# Fitting an antibody to a PilZ domain protein

An arginine sits in a loop of this PilZ domain-containing protein from Oxalobacteraceae, a positive charge beside a helix lined with acidic residues and a phenylalanine. Together with a stretch near the N-terminus, they form the site for a ranked series of antibody Fv designs.

Target sequence: MTDPRREHVRRLLQVDAYITDSHGQHPLTVQIIDIARMGVAFVSDRPMPTGAQFVLHFSFPGSAIRNEITLTVVHSAPIGTHGRYRNGARFLTISEDCAERIFEYVTTAPA

Starting antibody: VH: QITLKESGPTLVKPTQTLTLTCTVSGFSVSSYATHWIRQPPGKALEWLGVIILSGRKIYNAAFMSRLTITKDNSKNQVVLTMNNMDPVDTATYYCARMRMIMRAIDYWGQGTLVTVSS VL: DIQMTQSPSSLSASVGDRVTITCKASQDIDFVLAWYQQKPGKAPKLLIYDATNRFTGVPDRFSGSGYGTDFTFTISSLQPEDIATYFCQQQDPKSTTFGQGTKLEIK

Folding the sequences together gives this model.
Amino acid sequence: MTDPRREHVRRLLQVDAYITDSHGQHPLTVQIIDIARMGVAFVSDRPMPTGAQFVLHFSFPGSAIRNEITLTVVHSAPIGTHGRYRNGARFLTISEDCAERIFEYVTTAPA
Amino acid sequence: QITLKESGPTLVKPTQTLTLTCTVSGFSVSSYATHWIRQPPGKALEWLGVIILSGRKIYNAAFMSRLTITKDNSKNQVVLTMNNMDPVDTATYYCARMRMIMRAIDYWGQGTLVTVSS
Amino acid sequence: DIQMTQSPSSLSASVGDRVTITCKASQDIDFVLAWYQQKPGKAPKLLIYDATNRFTGVPDRFSGSGYGTDFTFTISSLQPEDIATYFCQQQDPKSTTFGQGTKLEIK
Repeated sequence: MTDPRREHVRRLLQVDAYITDSHGQHPLTVQIIDIARMGVAFVSDRPMPTGAQFVLHFSFPGSAIRNEITLTVVHSAPIGTHGRYRNGARFLTISEDCAERIFEYVTTAPA
Repeated sequence: QITLKESGPTLVKPTQTLTLTCTVSGFSVSSYATHWIRQPPGKALEWLGVIILSGRKIYNAAFMSRLTITKDNSKNQVVLTMNNMDPVDTATYYCARMRMIMRAIDYWGQGTLVTVSS
Repeated sequence: DIQMTQSPSSLSASVGDRVTITCKASQDIDFVLAWYQQKPGKAPKLLIYDATNRFTGVPDRFSGSGYGTDFTFTISSLQPEDIATYFCQQQDPKSTTFGQGTKLEIK
């Protein structure tokens, strides 16, 4: 009975990025793995507490435009045995321009 | 003050092409997505399409064969063109601004009734 | 395409009543659901976005709840100026879909 369809389109996005606190301090390098219009998944070298808030900094492939998004972690789980964590996060604060760039990326199918 | 205003003909003959212009004030069409939506008298809202900030268009599949949405950033206008009009296309036509961050339309134009008849 | 099924199609209530309108999506839309008010002869106005957030200036008697496929819009105490048609809207990356609307009248 349950359909595994996603409620929102997610698209693979493999870019290096970093997260900071709300003051732009304490950068931590992460790797984005996919993105949807409302959230992002990324890999970190430490667990991210549920409810923790960070500013994500990244650029789409082929773009010099720097995106900044405040996100909240909704889950964090280890992957493999090598101290890596897959984190799901939801967007809290995002500019109109950034929201449109994500919408465009997600709705444009890869070739 | 944010406003959107639809302008164009209020009477169109069957088979003719409808062109409606949405002129906006208080914001730039280059900075927000603009939808076109219609409402036949006494009936539900029908989404026609959207033009997003980049200029990409997404159309309702039911209308895409006869529908074109364009924008002119310098005039702060969004234009709807709909070919081969039929009496069933009689409706109030709205343009509307969407906030991408709200995933919703925050401002609607007043609407313009377009009647398609002989 | 995501279908939005709204219930009831019409209802009649008295001033002071609690009014509940539902909207069901044909597939999971997370919380991406908006509610609009349309008074006769007027353009729609946004009331609720992201299922639960009131738009600026919307009285707190209007509220929304739900997640996934089942959504509820509530007027906690109906006022005479609330006579309108109410409808939901989802925004999918490839389409936008409206519910068919609920016409609200005062007894």

Every structure and every change in binding here comes from computation, not experiment. Antibody residues are labelled heavy or light and numbered sequentially along each chain, rather than by an antibody scheme. Each design is made from, and compared with, the best so far, called the parent sequence.

## Target Arg37 and heavy CDR3

In the starting model, the heavy chain covers the target helix from Glu96 to Thr107. Light CDR1 lies against target Glu7 and His8, and both chains converge on the loop carrying target Arg37 and Met38.

Light Val32→Asp ranks about the same as the parent sequence and is not kept. The valine rests against target Arg37 and Met38, whereas the aspartate trades that packing for a salt bridge to Arg37. Light Pro93 also reaches target Phe103, but heavy Arg103 ends up near the like charge of target Arg37. The gains and costs may cancel.

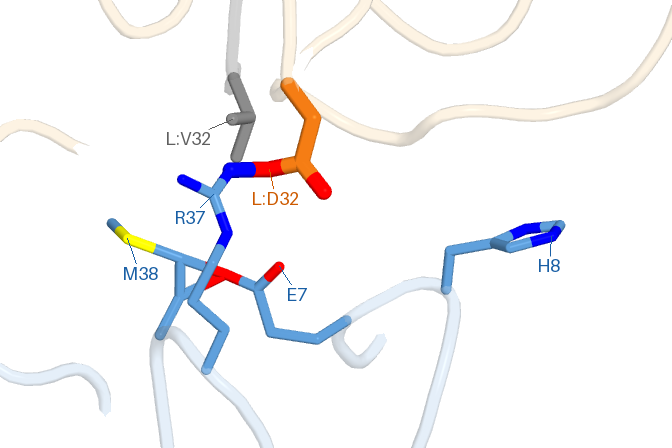
Light Val32→Asp beside target Arg37 and Met38, with the old side chain in gray, the new one in orange and target residues in blue. Each close-up shows one of several predicted models, with close polar atoms joined by dashes; the text follows the consensus of the predictions, so the two can differ.

Heavy Arg103→Asn ranks worse. The arginine lies against target Met38, and the shorter, polar asparagine may lack the hydrocarbon surface to replace it. The variant cannot be placed reliably, so its own contacts are unknown.

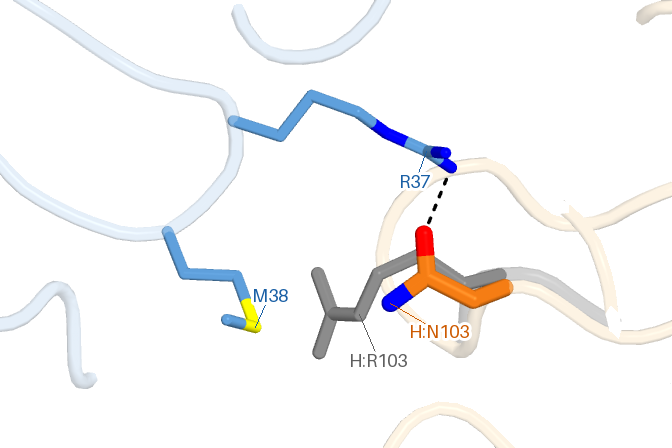
Heavy Arg103→Asn near target Arg37 and Met38.

With heavy Met100→Leu, the modelled interface deteriorates. The methionine fits against target Glu100 and Phe103 and makes a backbone hydrogen bond with target Glu96. A branched leucine may not follow the path of that flexible side chain, though its model is too uncertain to confirm this.

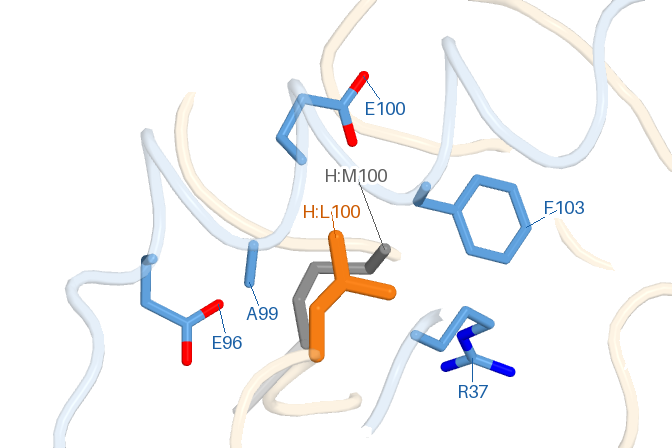
Heavy Met100→Leu among target Glu96, Ala99, Glu100 and Phe103.

## Light CDR1 at the target's N-terminus

Light Asp30→Leu is predicted to destabilize the complex. The aspartate sits against target Glu7 and His8, polar neighbours to which a leucine side chain can offer no hydrogen bond. No dependable pose emerges for the variant.

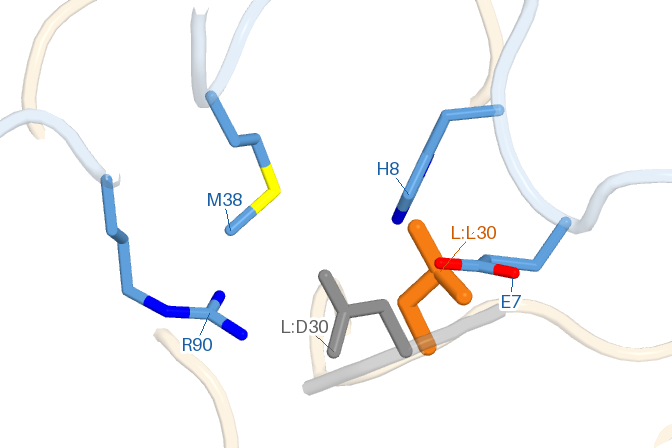
Light Asp30→Leu, laid onto the earlier design's pose, near target Glu7 and His8.

Light Asp30→Tyr also ranks worse, again without a trustworthy placement. Since both larger, uncharged replacements lose ground, the surface at target Glu7 and His8 may prefer a small polar partner. The starting antibody is still the parent sequence.

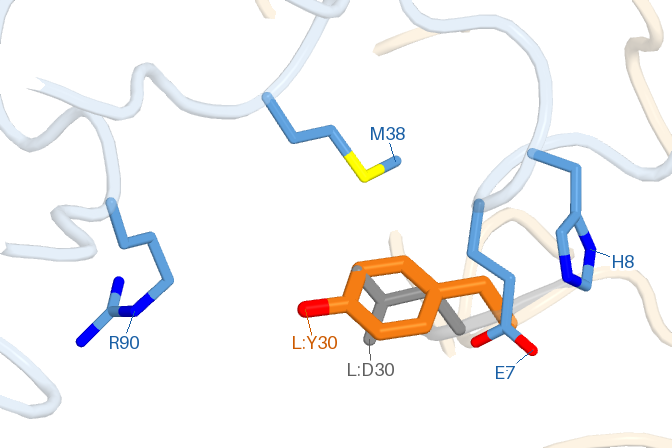
Light Asp30→Tyr with target Glu7, His8, Met38 and Arg90.

## The heavy chain along the acidic helix

Heavy Ile52→Leu ranks better and becomes the parent sequence. Both isomers touch target Glu100, Phe103 and Glu104, so the local contacts do not explain the difference. Moving the branch away from the backbone may ease the fit against the helix. Elsewhere, light Asp30 gains a hydrogen bond to target His8.

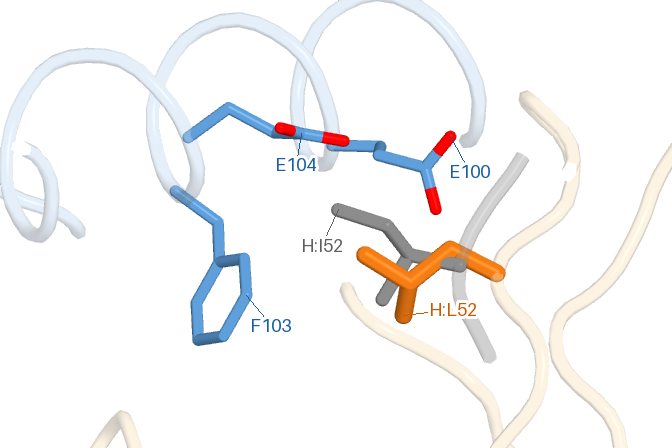
Heavy Ile52→Leu against target Glu100, Phe103 and Glu104.

Heavy Leu52→Val ranks far worse. Valine is hydrophobic too, but shorter, and may fail to span the surface that leucine covers between target Glu100 and Glu104. Without a reliable pose, that remains an inference.

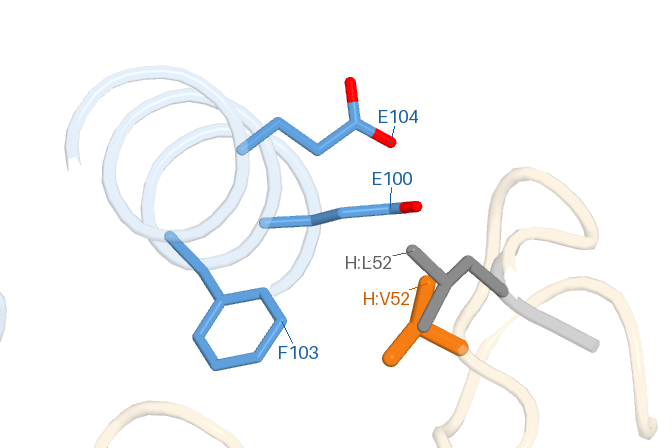
Heavy Leu52→Val facing target Glu100, Phe103 and Glu104.

With heavy Tyr32→Trp/Leu52→Asn, the modelled interface deteriorates sharply. One substitution enlarges the ring resting on target Glu96, and the other puts a polar amide where leucine meets target Phe103. Either could be responsible, and the uncertain structure cannot separate them.

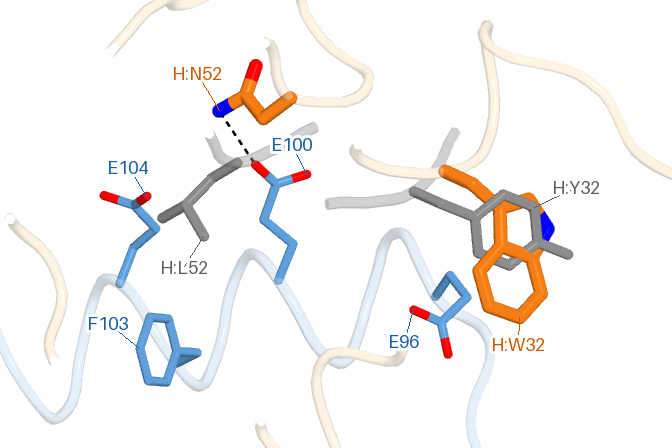
Heavy Tyr32→Trp/Leu52→Asn along target Glu96, Glu100, Phe103 and Glu104.

Heavy Leu52→Lys/Ser54→Ala is predicted to destabilize the complex greatly. Lysine might seem suited to an acidic helix, but it brings a charge to a position that also touches target Phe103. The serine has a backbone hydrogen bond with target Glu100 and a side-chain bond to target Glu104, the latter impossible for alanine. No convincing pose results, and neither substitution can be blamed alone.

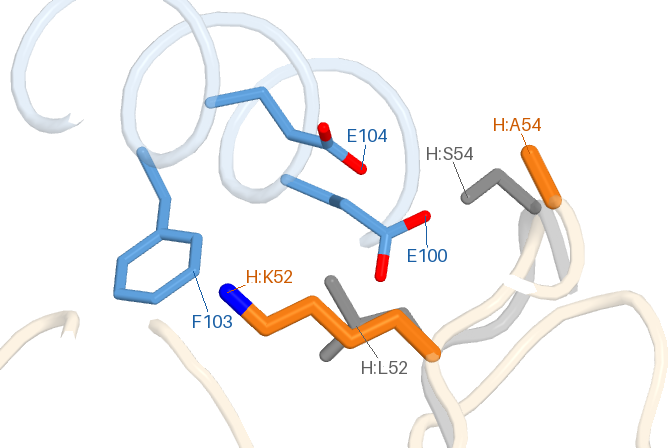
Heavy Leu52→Lys/Ser54→Ala, laid onto the earlier design's pose, beside target Glu100, Phe103 and Glu104.

Heavy Tyr32→Arg leaves the ranking essentially unchanged and is not kept. Arginine leans on target Glu96 as tyrosine does, without forming a salt bridge. Some contacts disappear elsewhere, including a salt bridge from light Asp28 to target Arg6, at no evident net cost.

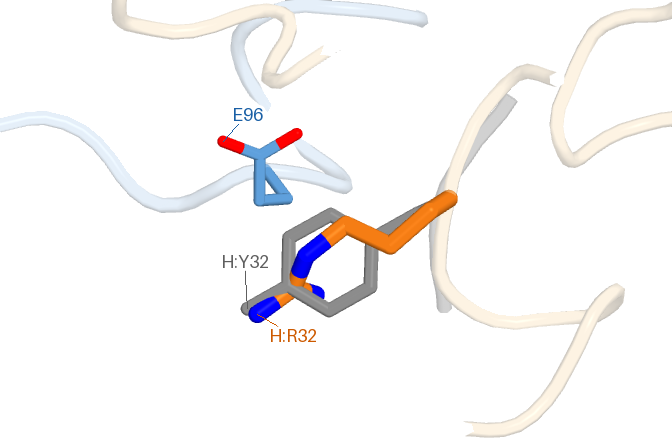
Heavy Tyr32→Arg next to target Glu96.

## Between target Arg37 and the helix

Heavy Ile58→Tyr/Arg103→Leu ranks far better, and both substitutions enter the parent sequence. Heavy Ile58 touches target Phe103, while the tyrosine replacing it hydrogen bonds to target Glu104. Heavy Arg103 lies against target Arg37 and Met38, while the leucine settles against target Arg37 and Phe103.

Leucine plausibly preserves packing while removing repulsion between the arginines, and tyrosine supplies a donor for an acidic side chain. Credit cannot be divided, especially as the whole pose shifts. Heavy Ser54 switches its side-chain hydrogen bond from target Glu104 to Glu100, light Phe31 reaches target Arg6 and Glu7, and heavy Ile101 loses its backbone bond with target Glu96.

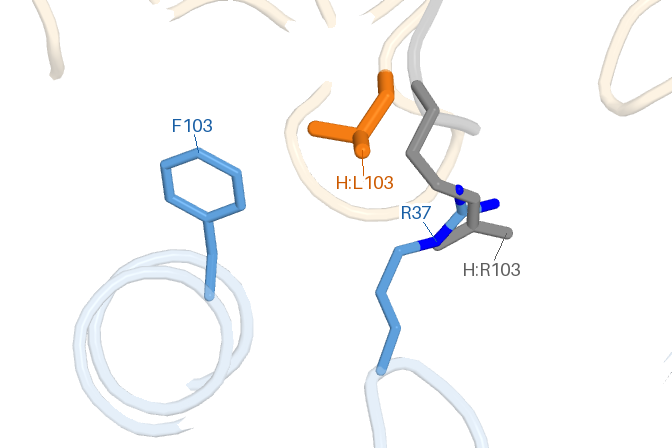
Heavy Arg103→Leu with target Arg37 and Phe103, the old binder laid onto the new pose.

With heavy Arg99→Ser/light Val32→Glu, the modelled interface improves, and the pair is carried forward. The light valine now only grazes target Arg37, whereas glutamate forms a salt bridge with it. Heavy position 99 exchanges a salt bridge to target Glu96 for a hydrogen bond. Nearby, heavy Ile101 regains its backbone bond with that glutamate and touches target Ser95.

The smaller serine may let heavy CDR3 settle closer. An acid at light position 32 may also be worth more than in the earlier aspartate design, given glutamate's reach and the departure of heavy Arg103. Neither substitution is tested alone.

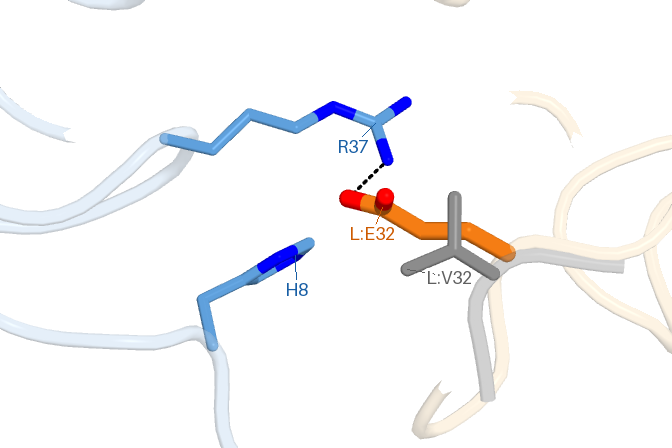
Light Val32→Glu near target His8 and Arg37.

Heavy Tyr32→Arg/Ser54→Arg ranks level with the parent sequence, which stays in place. Heavy Arg32 adds a salt bridge to its packing on target Glu96, and heavy Arg54 replaces the serine's side-chain hydrogen bond with salt bridges to target Glu100 and Glu104. However, it also approaches positively charged target Arg101, while heavy Tyr58 and Ile101 lose hydrogen bonds to the helix. The new charge pairs seem only to offset those costs.

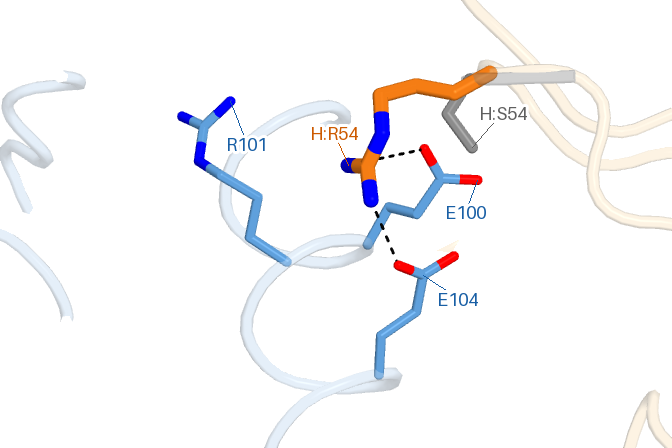
Heavy Ser54→Arg among target Glu100, Arg101 and Glu104.

Heavy Ser99→Ile/Ile101→Ser is predicted to destabilize the complex. Isoleucine at heavy position 99 loses the hydrogen bond to target Glu96 and scarcely reaches it. Serine at heavy position 101 does bond to that glutamate, but gives up packing across target Ile94, Ser95 and Glu96. Backbone bonds from heavy positions 101 and 102 to target Arg37 also vanish. The loop's composition is unchanged, so the placement of its polar and hydrophobic groups appears to matter.

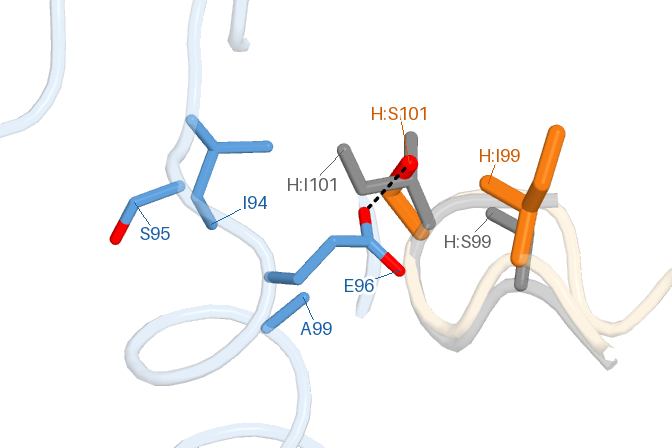
Heavy Ser99→Ile/Ile101→Ser beside target Ile94, Ser95, Glu96 and Ala99.

Heavy Met102→Leu makes no appreciable difference to the ranking and is not adopted. Both residues hydrogen bond to target Arg37 through the backbone, which probably explains the tolerance. Light Phe31 loses touch with target Met38 without an obvious penalty.

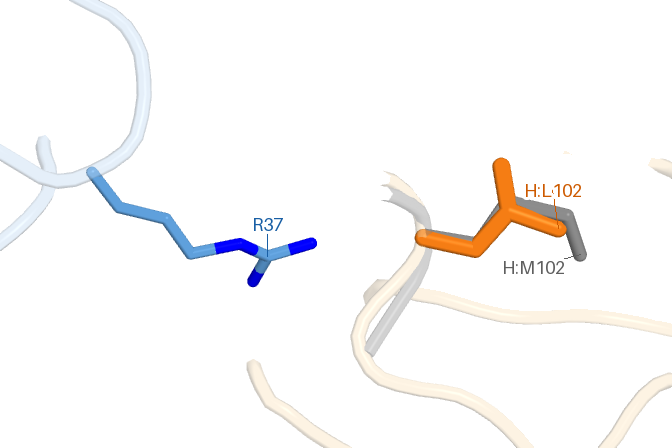
Heavy Met102→Leu next to target Arg37.

## The light and heavy edges of the site

Heavy Met102→Leu/light Phe31→Asp ranks about even, leaving the parent sequence as it is. The heavy backbone bond to target Arg37 persists. The light phenylalanine's packing against target Arg6, His8 and Met38 gives way to a hydrogen bond from aspartate to His8, which light Glu32 now touches too. As the heavy substitution is neutral alone, these polar contacts appear to be a fair exchange for the ring.

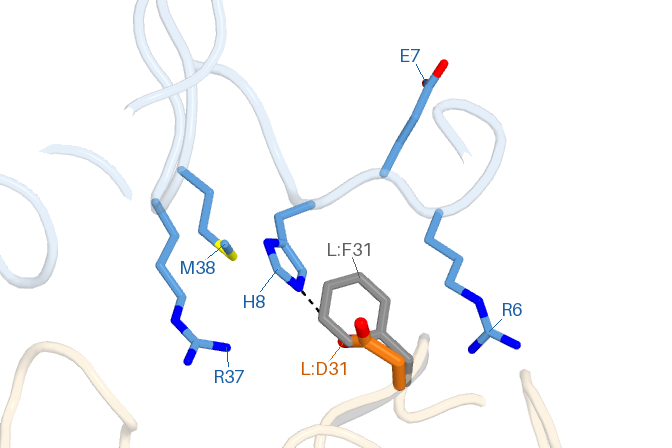
Light Phe31→Asp with target Arg6, His8 and Met38.

Light Phe31→Tyr/Lys94→Val ranks worse. The tyrosine rests on target Arg5 instead of Arg6, His8 and Met38. Valine keeps the lysine's contact with target Phe103 but loses its hydrogen bonds to the side chain and backbone of target Thr107. Although light Asp30 gains contact with target His8, heavy Tyr58 lets go of target Glu104 and heavy Leu103 of target Phe103. The lost lysine bonds are a plausible cause, but the tyrosine may contribute.

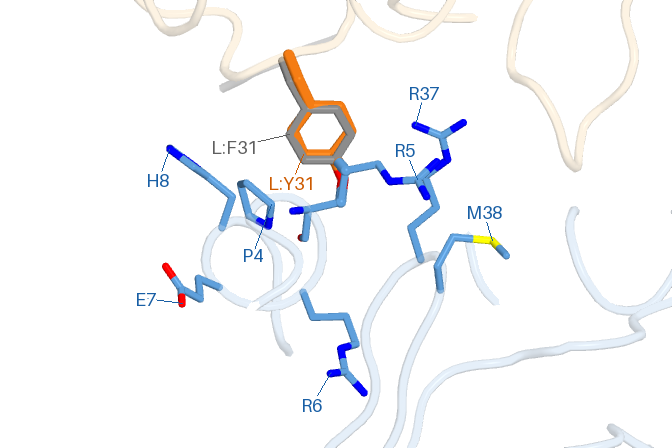
Light Phe31→Tyr near target Arg5, Arg6, His8 and Met38.

With heavy Tyr32→Glu/Ser54→Arg, the modelled interface deteriorates severely. Heavy Arg54 again forms salt bridges with target Glu100 and Glu104, and heavy Tyr58 again loses its hydrogen bond. This time, though, heavy position 32 presses a negative charge against target Glu96. The otherwise identical design with arginine there matches the parent sequence, which points to the glutamate, most likely through charge repulsion.

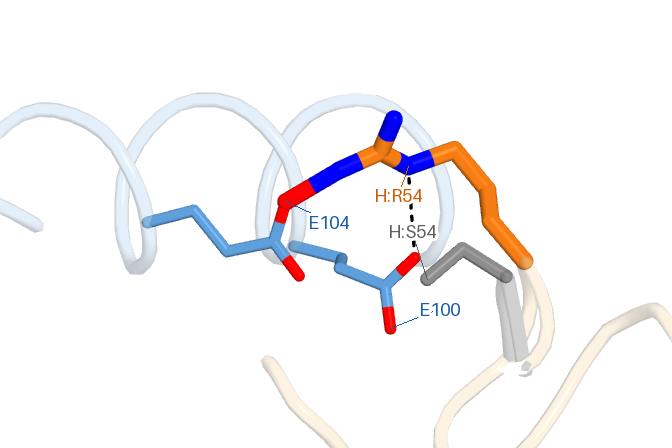
Heavy Ser54→Arg facing target Glu100 and Glu104.

## The whole interface

The best design carries heavy Ile52→Leu/Ile58→Tyr/Arg99→Ser/Arg103→Leu and light Val32→Glu. It ranks far better than the starting antibody, and its interface is predicted with confidence.

Its sequence: VH: QITLKESGPTLVKPTQTLTLTCTVSGFSVSSYATHWIRQPPGKALEWLGVILLSGRKYYNAAFMSRLTITKDNSKNQVVLTMNNMDPVDTATYYCARMSMIMLAIDYWGQGTLVTVSS VL: DIQMTQSPSSLSASVGDRVTITCKASQDIDFELAWYQQKPGKAPKLLIYDATNRFTGVPDRFSGSGYGTDFTFTISSLQPEDIATYFCQQQDPKSTTFGQGTKLEIK

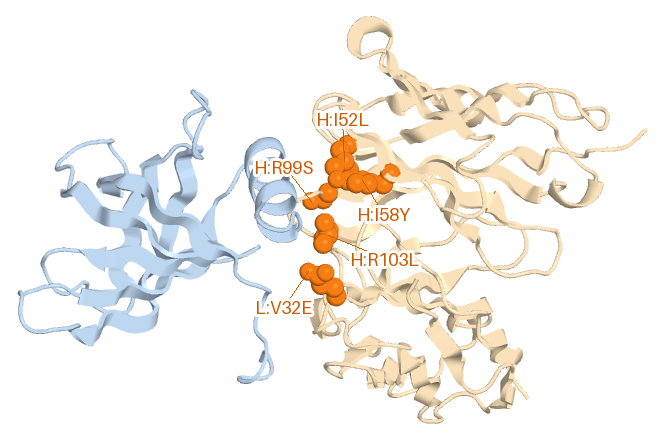
The whole final complex, with the target in pale blue, the binder in pale orange and side chains that differ from the start as orange spheres.

Around target Arg37, the predictions favor acidic partners and uncharged packing. Light Glu32 and Asp50 provide salt bridges, heavy Ile101 and Met102 add backbone hydrogen bonds, and heavy Leu103 spans the gap to target Phe103.

Along the helix, they favor well-shaped hydrophobic side chains at heavy Leu52, Met100 and Ile101, with neutral hydroxyl groups facing the target's glutamates: heavy Ser99 to Glu96, heavy Ser54 to Glu100 and heavy Tyr58 to Glu104. Light Lys94 holds target Thr107 at the helix's end. Several of these preferences rest on paired substitutions, so they are best treated as combinations. Heavy position 102 tolerates leucine, and light position 31 accepts aspartate alongside it.

The predictions argue against an acid at heavy position 32, a short or probably a polar residue at heavy 52, leucine at heavy 100, asparagine at heavy 103, and bulky uncharged groups at light 30. Extra arginines facing the acidic helix bring no predicted gain, so the favored binder meets that helix with close packing and hydrogen bonds, and directs its negative charges toward target Arg37.